Interviewer: What chemical problem does this site pose?

Designer: It mixes exposed hydrophobic side chains with acidic and basic ones, so a binder must cover the greasy parts without leaving buried charges unpartnered. The target is a symmetrical bis(5'-nucleosyl)-tetraphosphatase from Oscillospiraceae, and the binder is a nanobody. Every structure here is computed, and every gain, loss or tie is an estimate rather than a measurement.

Interviewer: The target sequence is: MNVPEKYKEYDELLKTKLDDYRYIHSLGVAKSARHLAELYGAAPEKAYFAGLLHDVMKNAAPEEQLQMIKKADIMLSPSERLNRKLWHAIAGAAFLKLELHITDEDIIGAVRWHTTGKANMTQLEKIVYLADFISEDRKYPDVDKVRELSEQSIESAMLYTQRYCISKLLADGMIIDPSSVDCYNELITERSSEK

The starting nanobody, numbered sequentially rather than by an antibody scheme, is: QVQLQESGGGLVQPGGSLRLSCAASGSDSDFGVMGWYRQDPGKGRELVALIWAGGDTDYAGSVKGRFTISRDNAKNTVYLEMSSLKPEDTAVYYCNAFSDLGTSGYEQFWGQGTQVTVSS

Computed backbone of the complex, before any changes:
């Protein structure tokens, strides 16, 4: 695919680790992350790279994800132990550090926190979080609203997204990870202080 | 129900050109990504080209510069313009449409395939 030449080996790696639709989704997130970085004056090539790799461990079996997490000496929180859907991001960050020898903590953090968000996210971490929700392959009910907000404010789009996700978890009777709540509360507090 | 119908395949000489079409029908034909795959006998499907809802395109290295994917949203049709065709382009070509629906799901549709044969 049209991946920048300096990332060609990572594109080839993803084709070996991901099924076709997850690979296409990863391309979509990379493109959206680059666009957001261009729009907001961040580093577009770094955003592309972090978006491209954000799901690298998504198709790994749960046992393989857990082994990678343990190899990195990462302790899962009680909430994370109960929610396997969060494991691919944690394992992905570990994989980037241990297997790909990536030293940029901002890229590692962008992969690590792309599912829940957290308090005190960097601009790159926010971009990748948001890009995962608005990539052009996405078709869920409010996606066009989130895309519209993303063209105006990363934080406004993230707040909408966090509200959507937390509301769905509540309605489904599911565990809400504290990091998502911390992210949401920070965003709502920042919005209120701007008035 | 969504259906994808390919057309435009056939027999062509090396160096020739073909245009494949993929018409999408059905009420839910608004997809995030459409594309073309091809399959040689006894091999898996190879991703050839993608077109994204915003108009961006991607190509496999083996066809870049020779093939062009395009979309006509009014006709809900995706095209693959193939030029400088080589014998190794011989395959069944499949249209694909894909959308990620978010919460644990996706939708994907395949056409029936159209044969492209490049031989002297």
């Amino acid at each position: 695919m049209n991946v920048p030449e300096k990332y060609k080996e990572y594109d080839e790696l993803l084709k070996t680790k991901l099924d076709d639709y997850r690979y296409i989704h990863s391309l979509g997130v990379a493109k959206s992350a680059r666009h957001l970085a261009e729009l907001y004056g961040a580093a577009p090539e770094k955003a592309y790279f972090a978006g491209l790799l954000h799901d690298v461990m998504k198709n790994a079996a749960p046992e393989e994800q857990l082994q990678m997490i343990k190899k990195a000496d990462i302790m899962l929180s009680p909430s994370e132990r109960l929610n396997r859907k969060l494991w691919h991001a944690i394992a992905g960050a570990a994989f980037l550090k241990l297997e790909l020898h990536i030293t940029d903590e901002d890229i590692i953090g962008a992969v690590r926190w792309h599912t829940t968000g957290k308090a005190n996210m960097t601009q790159l971490e926010k971009i990748v979080y948001l890009a995962d929700f608005i990539s052009e392959d996405r078709k869920y009910p409010d996606v066009d609203k989130v895309r519209e907000l993303s063209e105006q404010s990363i934080e406004s789009a993230m707040l909408y997204t966090q509200r959507y996700c937390i509301s769905k978890l509540l309605a489904d009777g599911m565990i809400i990870d504290p990091s998502s709540v911390d992210c949401y509360n920070e965003l709502i507090t920042e919005r209120s202080s701007e008035k | 129900q969504v259906q994808l119908q390919e057309s435009g395949g056939g027999l062509v000489q090396p160096g020739g050109s073909l245009r494949l079409s993929c018409a999408a029908s059905g009420s839910d034909s608004d997809f995030g990504v459409m594309g073309w795959y091809r399959q040689d006998p006894g091999k898996g499907r190879e991703l050839v080209a993608l077109i994204w809802a915003g108009g961006d395109t991607d190509y496999a290295g083996s066809v870049k510069g020779r093939f062009t994917i395009s979309r006509d949203n009014a006709k809900n049709t995706v095209y693959l313009e193939m030029s400088s065709l080589k014998p190794e382009d011989t395959a069944v070509y499949y249209c694909n449409a894909f959308s990620d629906l978010g919460t644990s799901g996706y939708e994907q549709f395949w056409g029936q395939g159209t044969q492209v044969t490049v031989s002297s």

Each candidate is built on the reference, the best design so far. We begin with A53V, F98L and D100E.

Designer: The binder's Ala53, in CDR2, grazes the target's Glu136. In CDR3, Phe98 rests on Tyr21, Ile24 and Asp137, while Asp100 forms a salt bridge with Arg138 and backbone hydrogen bonds with Asp137 and Lys139. Predicted affinity falls sharply. No reliable binding mode emerges, and no single swap can be blamed.

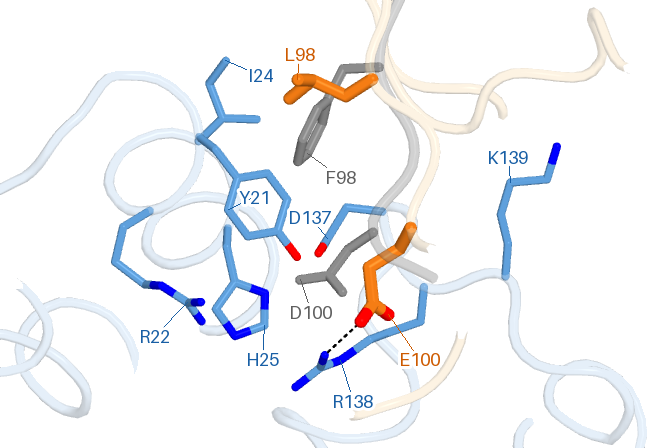
D100E and F98L near target Tyr21, Ile24 and Arg138, with old side chains gray, new ones orange and target residues blue. In every panel, a dashed line is a polar contact in that particular model; the description keeps to bonds found in a majority of the models.

Interviewer: What about D58H, in CDR2?

Designer: Asp58 lies against the target's Met1 and Asn2, hydrogen bonds to the Asn2 backbone and pairs with Lys31. This candidate ranks far lower. Histidine touches only Leu27, and probably cannot replace a carboxylate that holds both the lysine and the N-terminus.

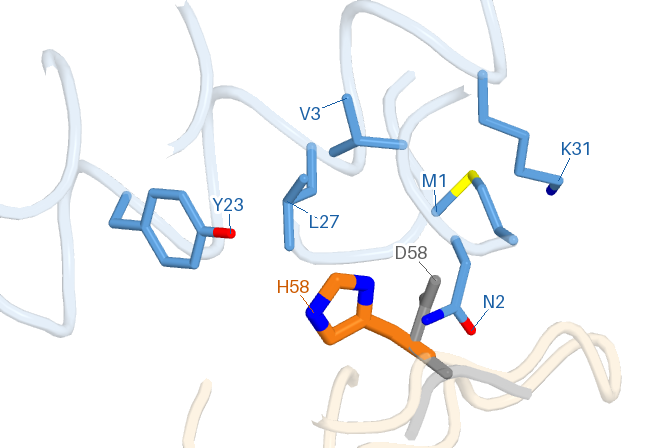
D58H beside target Met1, Asn2, Leu27 and Lys31.

Interviewer: And D58E with D100Y and Y106L?

Designer: These replace the partners of target Lys31 and Arg138, plus the CDR3 tyrosine resting on Tyr21. Predicted affinity falls steeply. Without a dependable model of the complex, the three effects cannot be separated.

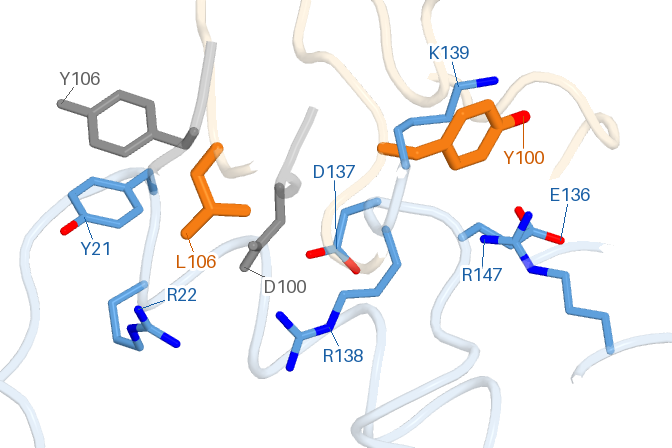
D100Y and Y106L laid onto the reference pose, near target Tyr21, Arg22 and Arg138.

Interviewer: What does D100F do alone?

Designer: Asp100 pairs with Arg138 but also sits near the like-charged Asp137. The candidate ranks much lower and finds no convincing pose. In this loop, losing the salt bridge may cost more than relieving the repulsion gains.

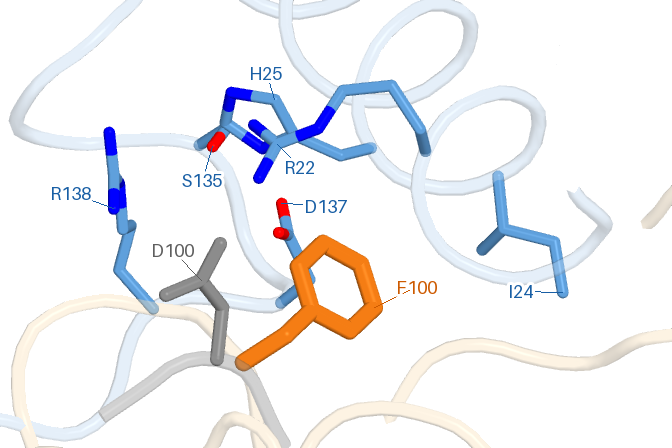
D100F laid onto the reference pose, near target Arg22, His25, Asp137 and Arg138.

Interviewer: How about T103P?

Designer: Thr103, in CDR3, leans on the target's Lys168. Predicted affinity rises, and this becomes the reference. Proline keeps that contact, while binder Val33 loses Ile24 and Asp137. The contacts don't explain the gain, though proline may stiffen the loop in a useful shape.

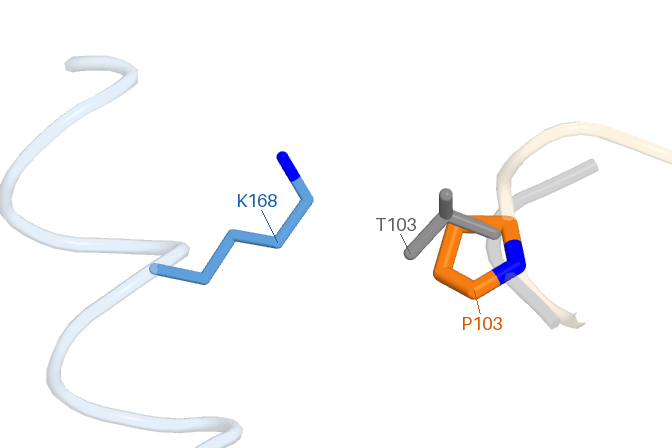
T103P beside target Lys168.

Interviewer: Now with Pro103 in place, W52L, G54Y and G102D?

Designer: In CDR2, Trp52 spans target Ile24, Leu27, Gly28, Lys31 and Glu136, and the Gly54 backbone bonds to Glu136. Gly102, in CDR3, just brushes Arg138. The trio ranks far lower, with no trustworthy pose. Shrinking the tryptophan is a plausible cause, but either glycine swap could also contribute.

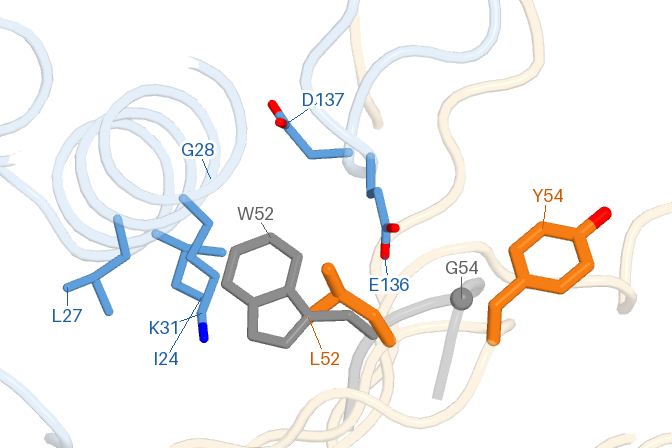
W52L and G54Y laid onto the reference pose, near target Ile24, Leu27, Lys31 and Glu136.

Interviewer: What happens with D100W?

Designer: It replaces the aspartate paired with Arg138, and predicted affinity falls a long way. Tryptophan keeps the backbone bonds, hydrogen bonds to Tyr21 and touches Arg138. However, the salt bridge goes and Pro103 leaves Lys168, suggesting that the bulky ring displaces the loop.

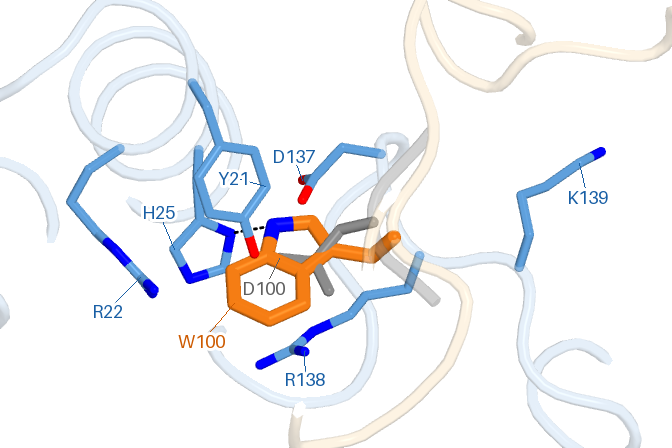
W100 from the D100W swap, among target Tyr21, Asp137, Arg138 and Lys139.

Interviewer: And D58F?

Designer: Asp58 links the target's N-terminus and Lys31. Phenylalanine ranks lower. It contacts Asn2, Tyr23 and Leu27, while binder Leu47 and Leu50 lose Met1. The added hydrophobic packing apparently doesn't repay the lost polar bonds.

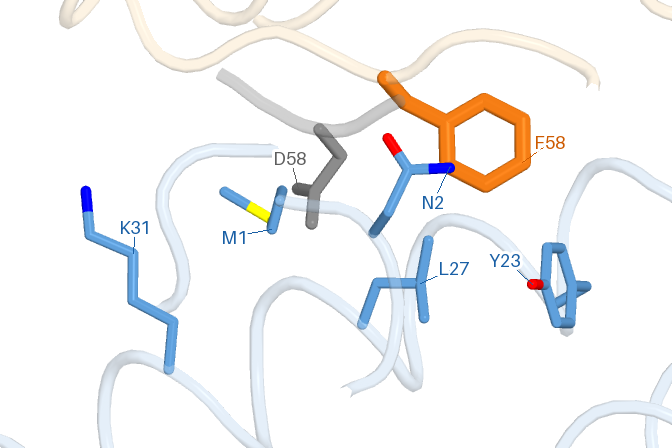
D58F near target Asn2, Tyr23, Leu27 and Lys31.

Interviewer: What about G102T?

Designer: Gly102 makes only glancing contact with Arg138. Predicted affinity falls markedly, even though threonine adds a hydrogen bond to that arginine. The contacts don't account for this; perhaps a side chain branched so near the backbone strains the loop.

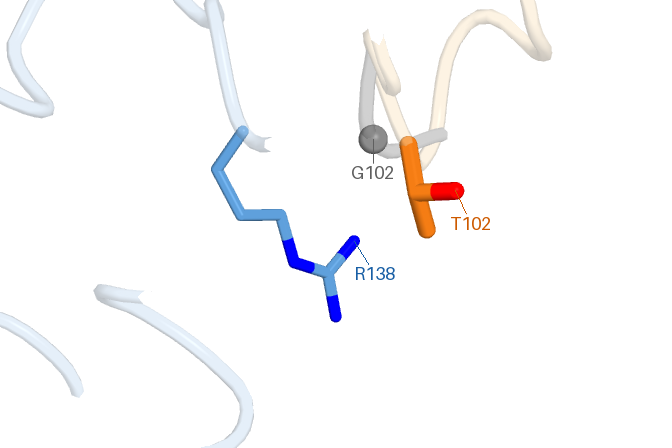
G102T beside target Arg138.

Interviewer: Next, G32N, D56L and L101M?

Designer: Gly32, in CDR1, skims target Glu136, Asp137 and Lys139. Asp56, in CDR2, pairs with Lys31, and Leu101, in CDR3, rests on Lys139. The candidate ranks far lower and has no credible pose. Crowding at position 32 or the missing salt bridge could be responsible.

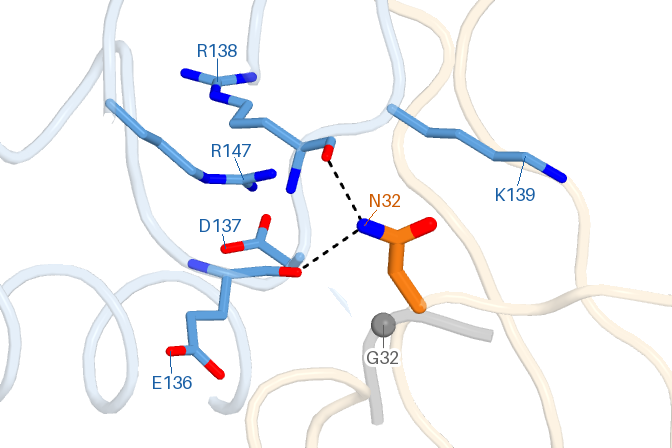
G32N near target Glu136, Asp137 and Lys139.

Interviewer: And D30L, F98M and L101E?

Designer: Asp30, in CDR1, forms a salt bridge with target Lys139, which Leu101 also touches. Phe98 covers Tyr21, Ile24 and Asp137. Together the swaps make predicted affinity fall. Met98 trades Asp137 for Asp20, while Leu30 and Glu101 hardly reach Lys139. A looser hold on that target loop may be the reason.

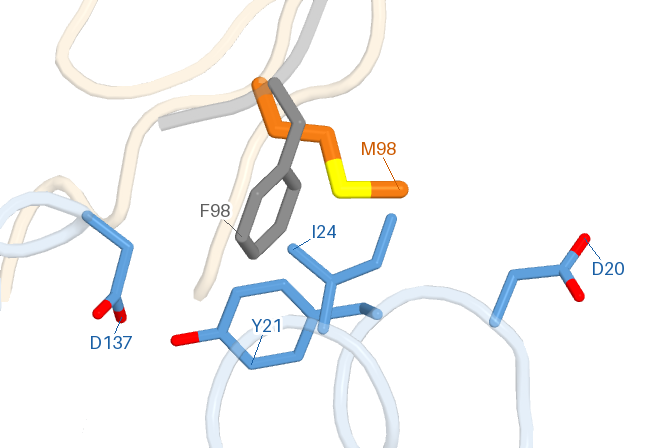
F98M among target Asp20, Tyr21, Ile24 and Asp137.

Interviewer: Suppose D58H comes with Y59D and Y106R?

Designer: Asp58 holds Lys31 and the N-terminus, the neighboring Tyr59 backbone bonds to Met1 and Asn2, and Tyr106 lies on Tyr21. This ranks much lower. His58 moves to Tyr23 and Leu27, several binder contacts with Met1 vanish, and Arg106 keeps Tyr21 but approaches the like-charged Arg22. D58H already fares poorly alone, so the others' share is unclear.

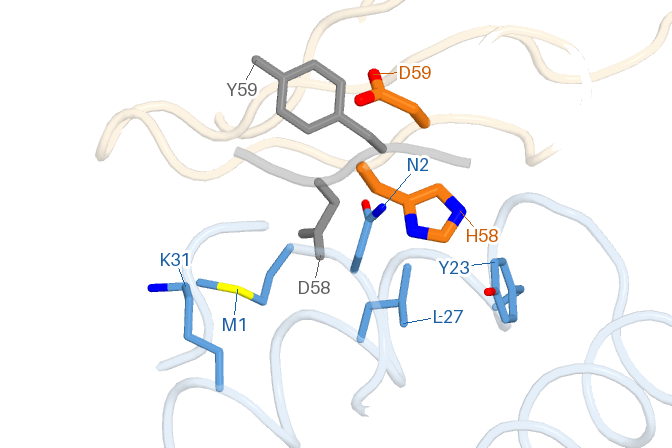
D58H and Y59D near target Met1, Asn2, Tyr23 and Leu27.

Interviewer: How does L50Y fare?

Designer: Leu50, in CDR2, nestles against the target's Met1 and Ile24. With tyrosine, predicted affinity falls heavily. The ring keeps only Ile24, Asp58 loses its salt bridge, and Tyr59 loses its bond to Asn2. The larger side chain probably pushes this part of the interface apart.

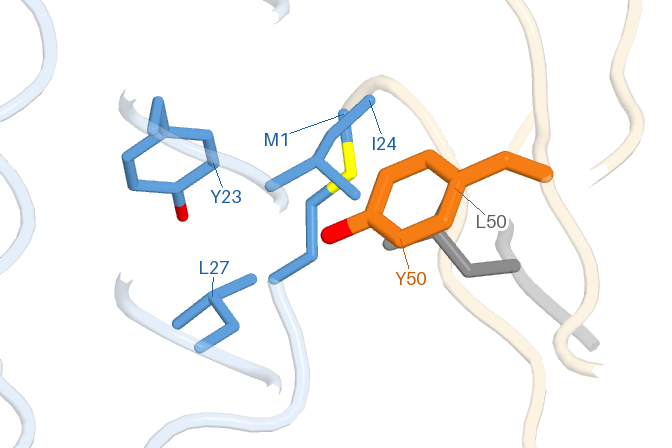
L50Y near target Met1 and Ile24.

Interviewer: What about D30H?

Designer: Asp30 pairs with target Lys139. The candidate ranks about level, so the reference stays. Histidine scarcely touches the lysine, which suggests that this salt bridge contributes little.

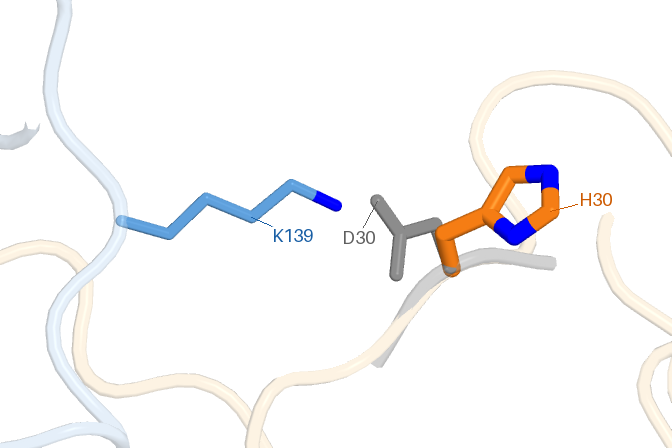
D30H beside target Lys139.

Interviewer: And Y59R?

Designer: Tyr59 binds target Met1 and Asn2 through its backbone. Predicted affinity falls. Arginine preserves both bonds, and elsewhere binder Glu107 gains a salt bridge with Lys139 while Pro103 loses Lys168. Those shifts give no clear explanation.

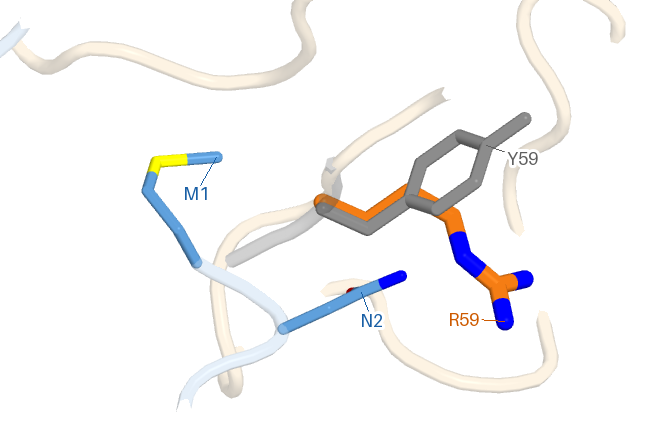
Y59R beside target Met1 and Asn2.

Interviewer: What does D58V do?

Designer: It replaces the carboxylate serving Asn2 and Lys31. Valine ranks far lower, and no reliable complex is predicted. Like histidine and phenylalanine, it lacks the negative charge that this position seems to need.

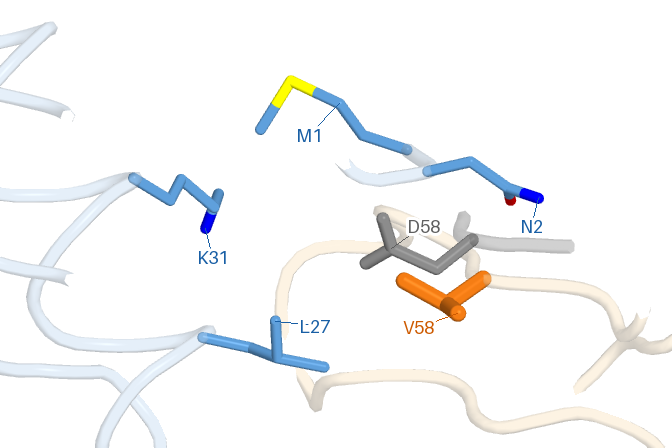
D58V near target Met1, Asn2, Leu27 and Lys31.

Interviewer: And D100Y, G102F and S104D, all in CDR3?

Designer: Asp100 pairs with Arg138, Gly102 grazes it, and Ser104 has no lasting target contact. Predicted affinity rises, making this the new reference. Tyr100 keeps the backbone bonds, hydrogen bonds to Arg22 and lies against His25, Asp137 and Arg138. Phe102 reaches a largely hydrophobic patch of Phe133, Tyr140, Tyr164, Cys165 and Lys168. Asp104 forms salt bridges with Arg22 and Lys58.

The added packing and new charge pairs may outweigh the lost Arg138 salt bridge. That could explain why a ring at position 100 is accepted here and not earlier, but none of the three swaps can be credited individually.

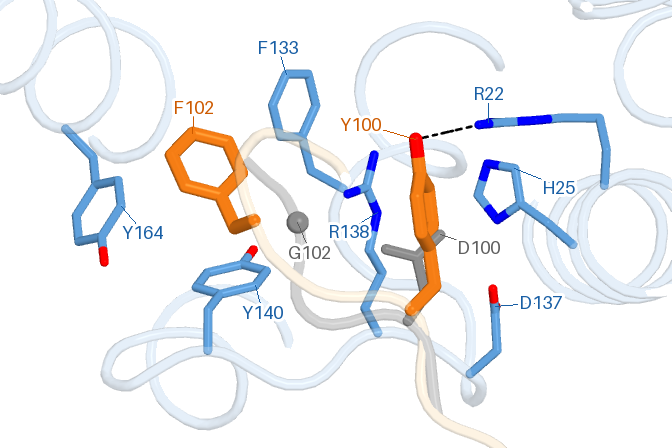
D100Y and G102F among target Arg22, His25, Phe133, Tyr140 and Tyr164.

Interviewer: Which design is best overall?

Designer: That one, carrying D100Y, G102F, T103P and S104D. It ranks higher than the start, and its interface is predicted with confidence.

Its sequence is: QVQLQESGGGLVQPGGSLRLSCAASGSDSDFGVMGWYRQDPGKGRELVALIWAGGDTDYAGSVKGRFTISRDNAKNTVYLEMSSLKPEDTAVYYCNAFSYLFPDGYEQFWGQGTQVTVSS

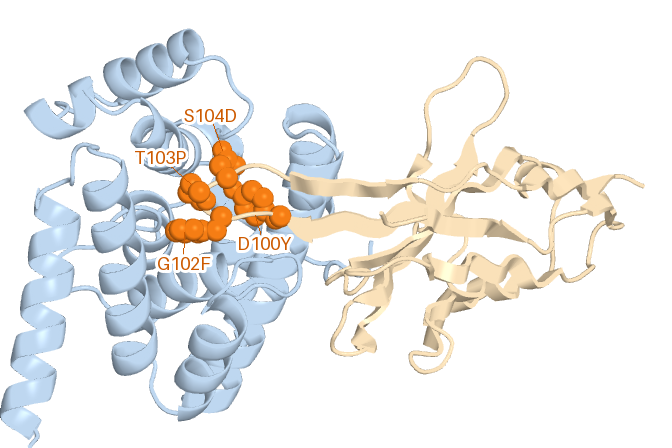
The whole final complex, with the target pale blue, the binder pale orange and the side chains that differ from the start as orange spheres.

Interviewer: So what does this target want from a binder?

Designer: Around CDR2, the predictions favor keeping the starting chemistry: aspartate at 58 for target Lys31 and Asn2, leucine at 50 for Met1 and Ile24, and tyrosine at 59. Trp52, Asp56 and, in CDR3, Phe98 also look worth keeping, although they change only in combinations. Position 30 tolerates histidine.

In CDR3, they favor proline at 103 and a set of three taken together: tyrosine at 100 near the target's Arg22 and His25, phenylalanine at 102 in the aromatic patch, and aspartate at 104 facing Arg22 and Lys58. The backbone at 100 should keep its bonds to Asp137 and Lys139.

They disfavor removing the charge at 58, enlarging 50 to tyrosine, placing arginine at 59 or threonine at 102, and introducing a ring at 100 on its own.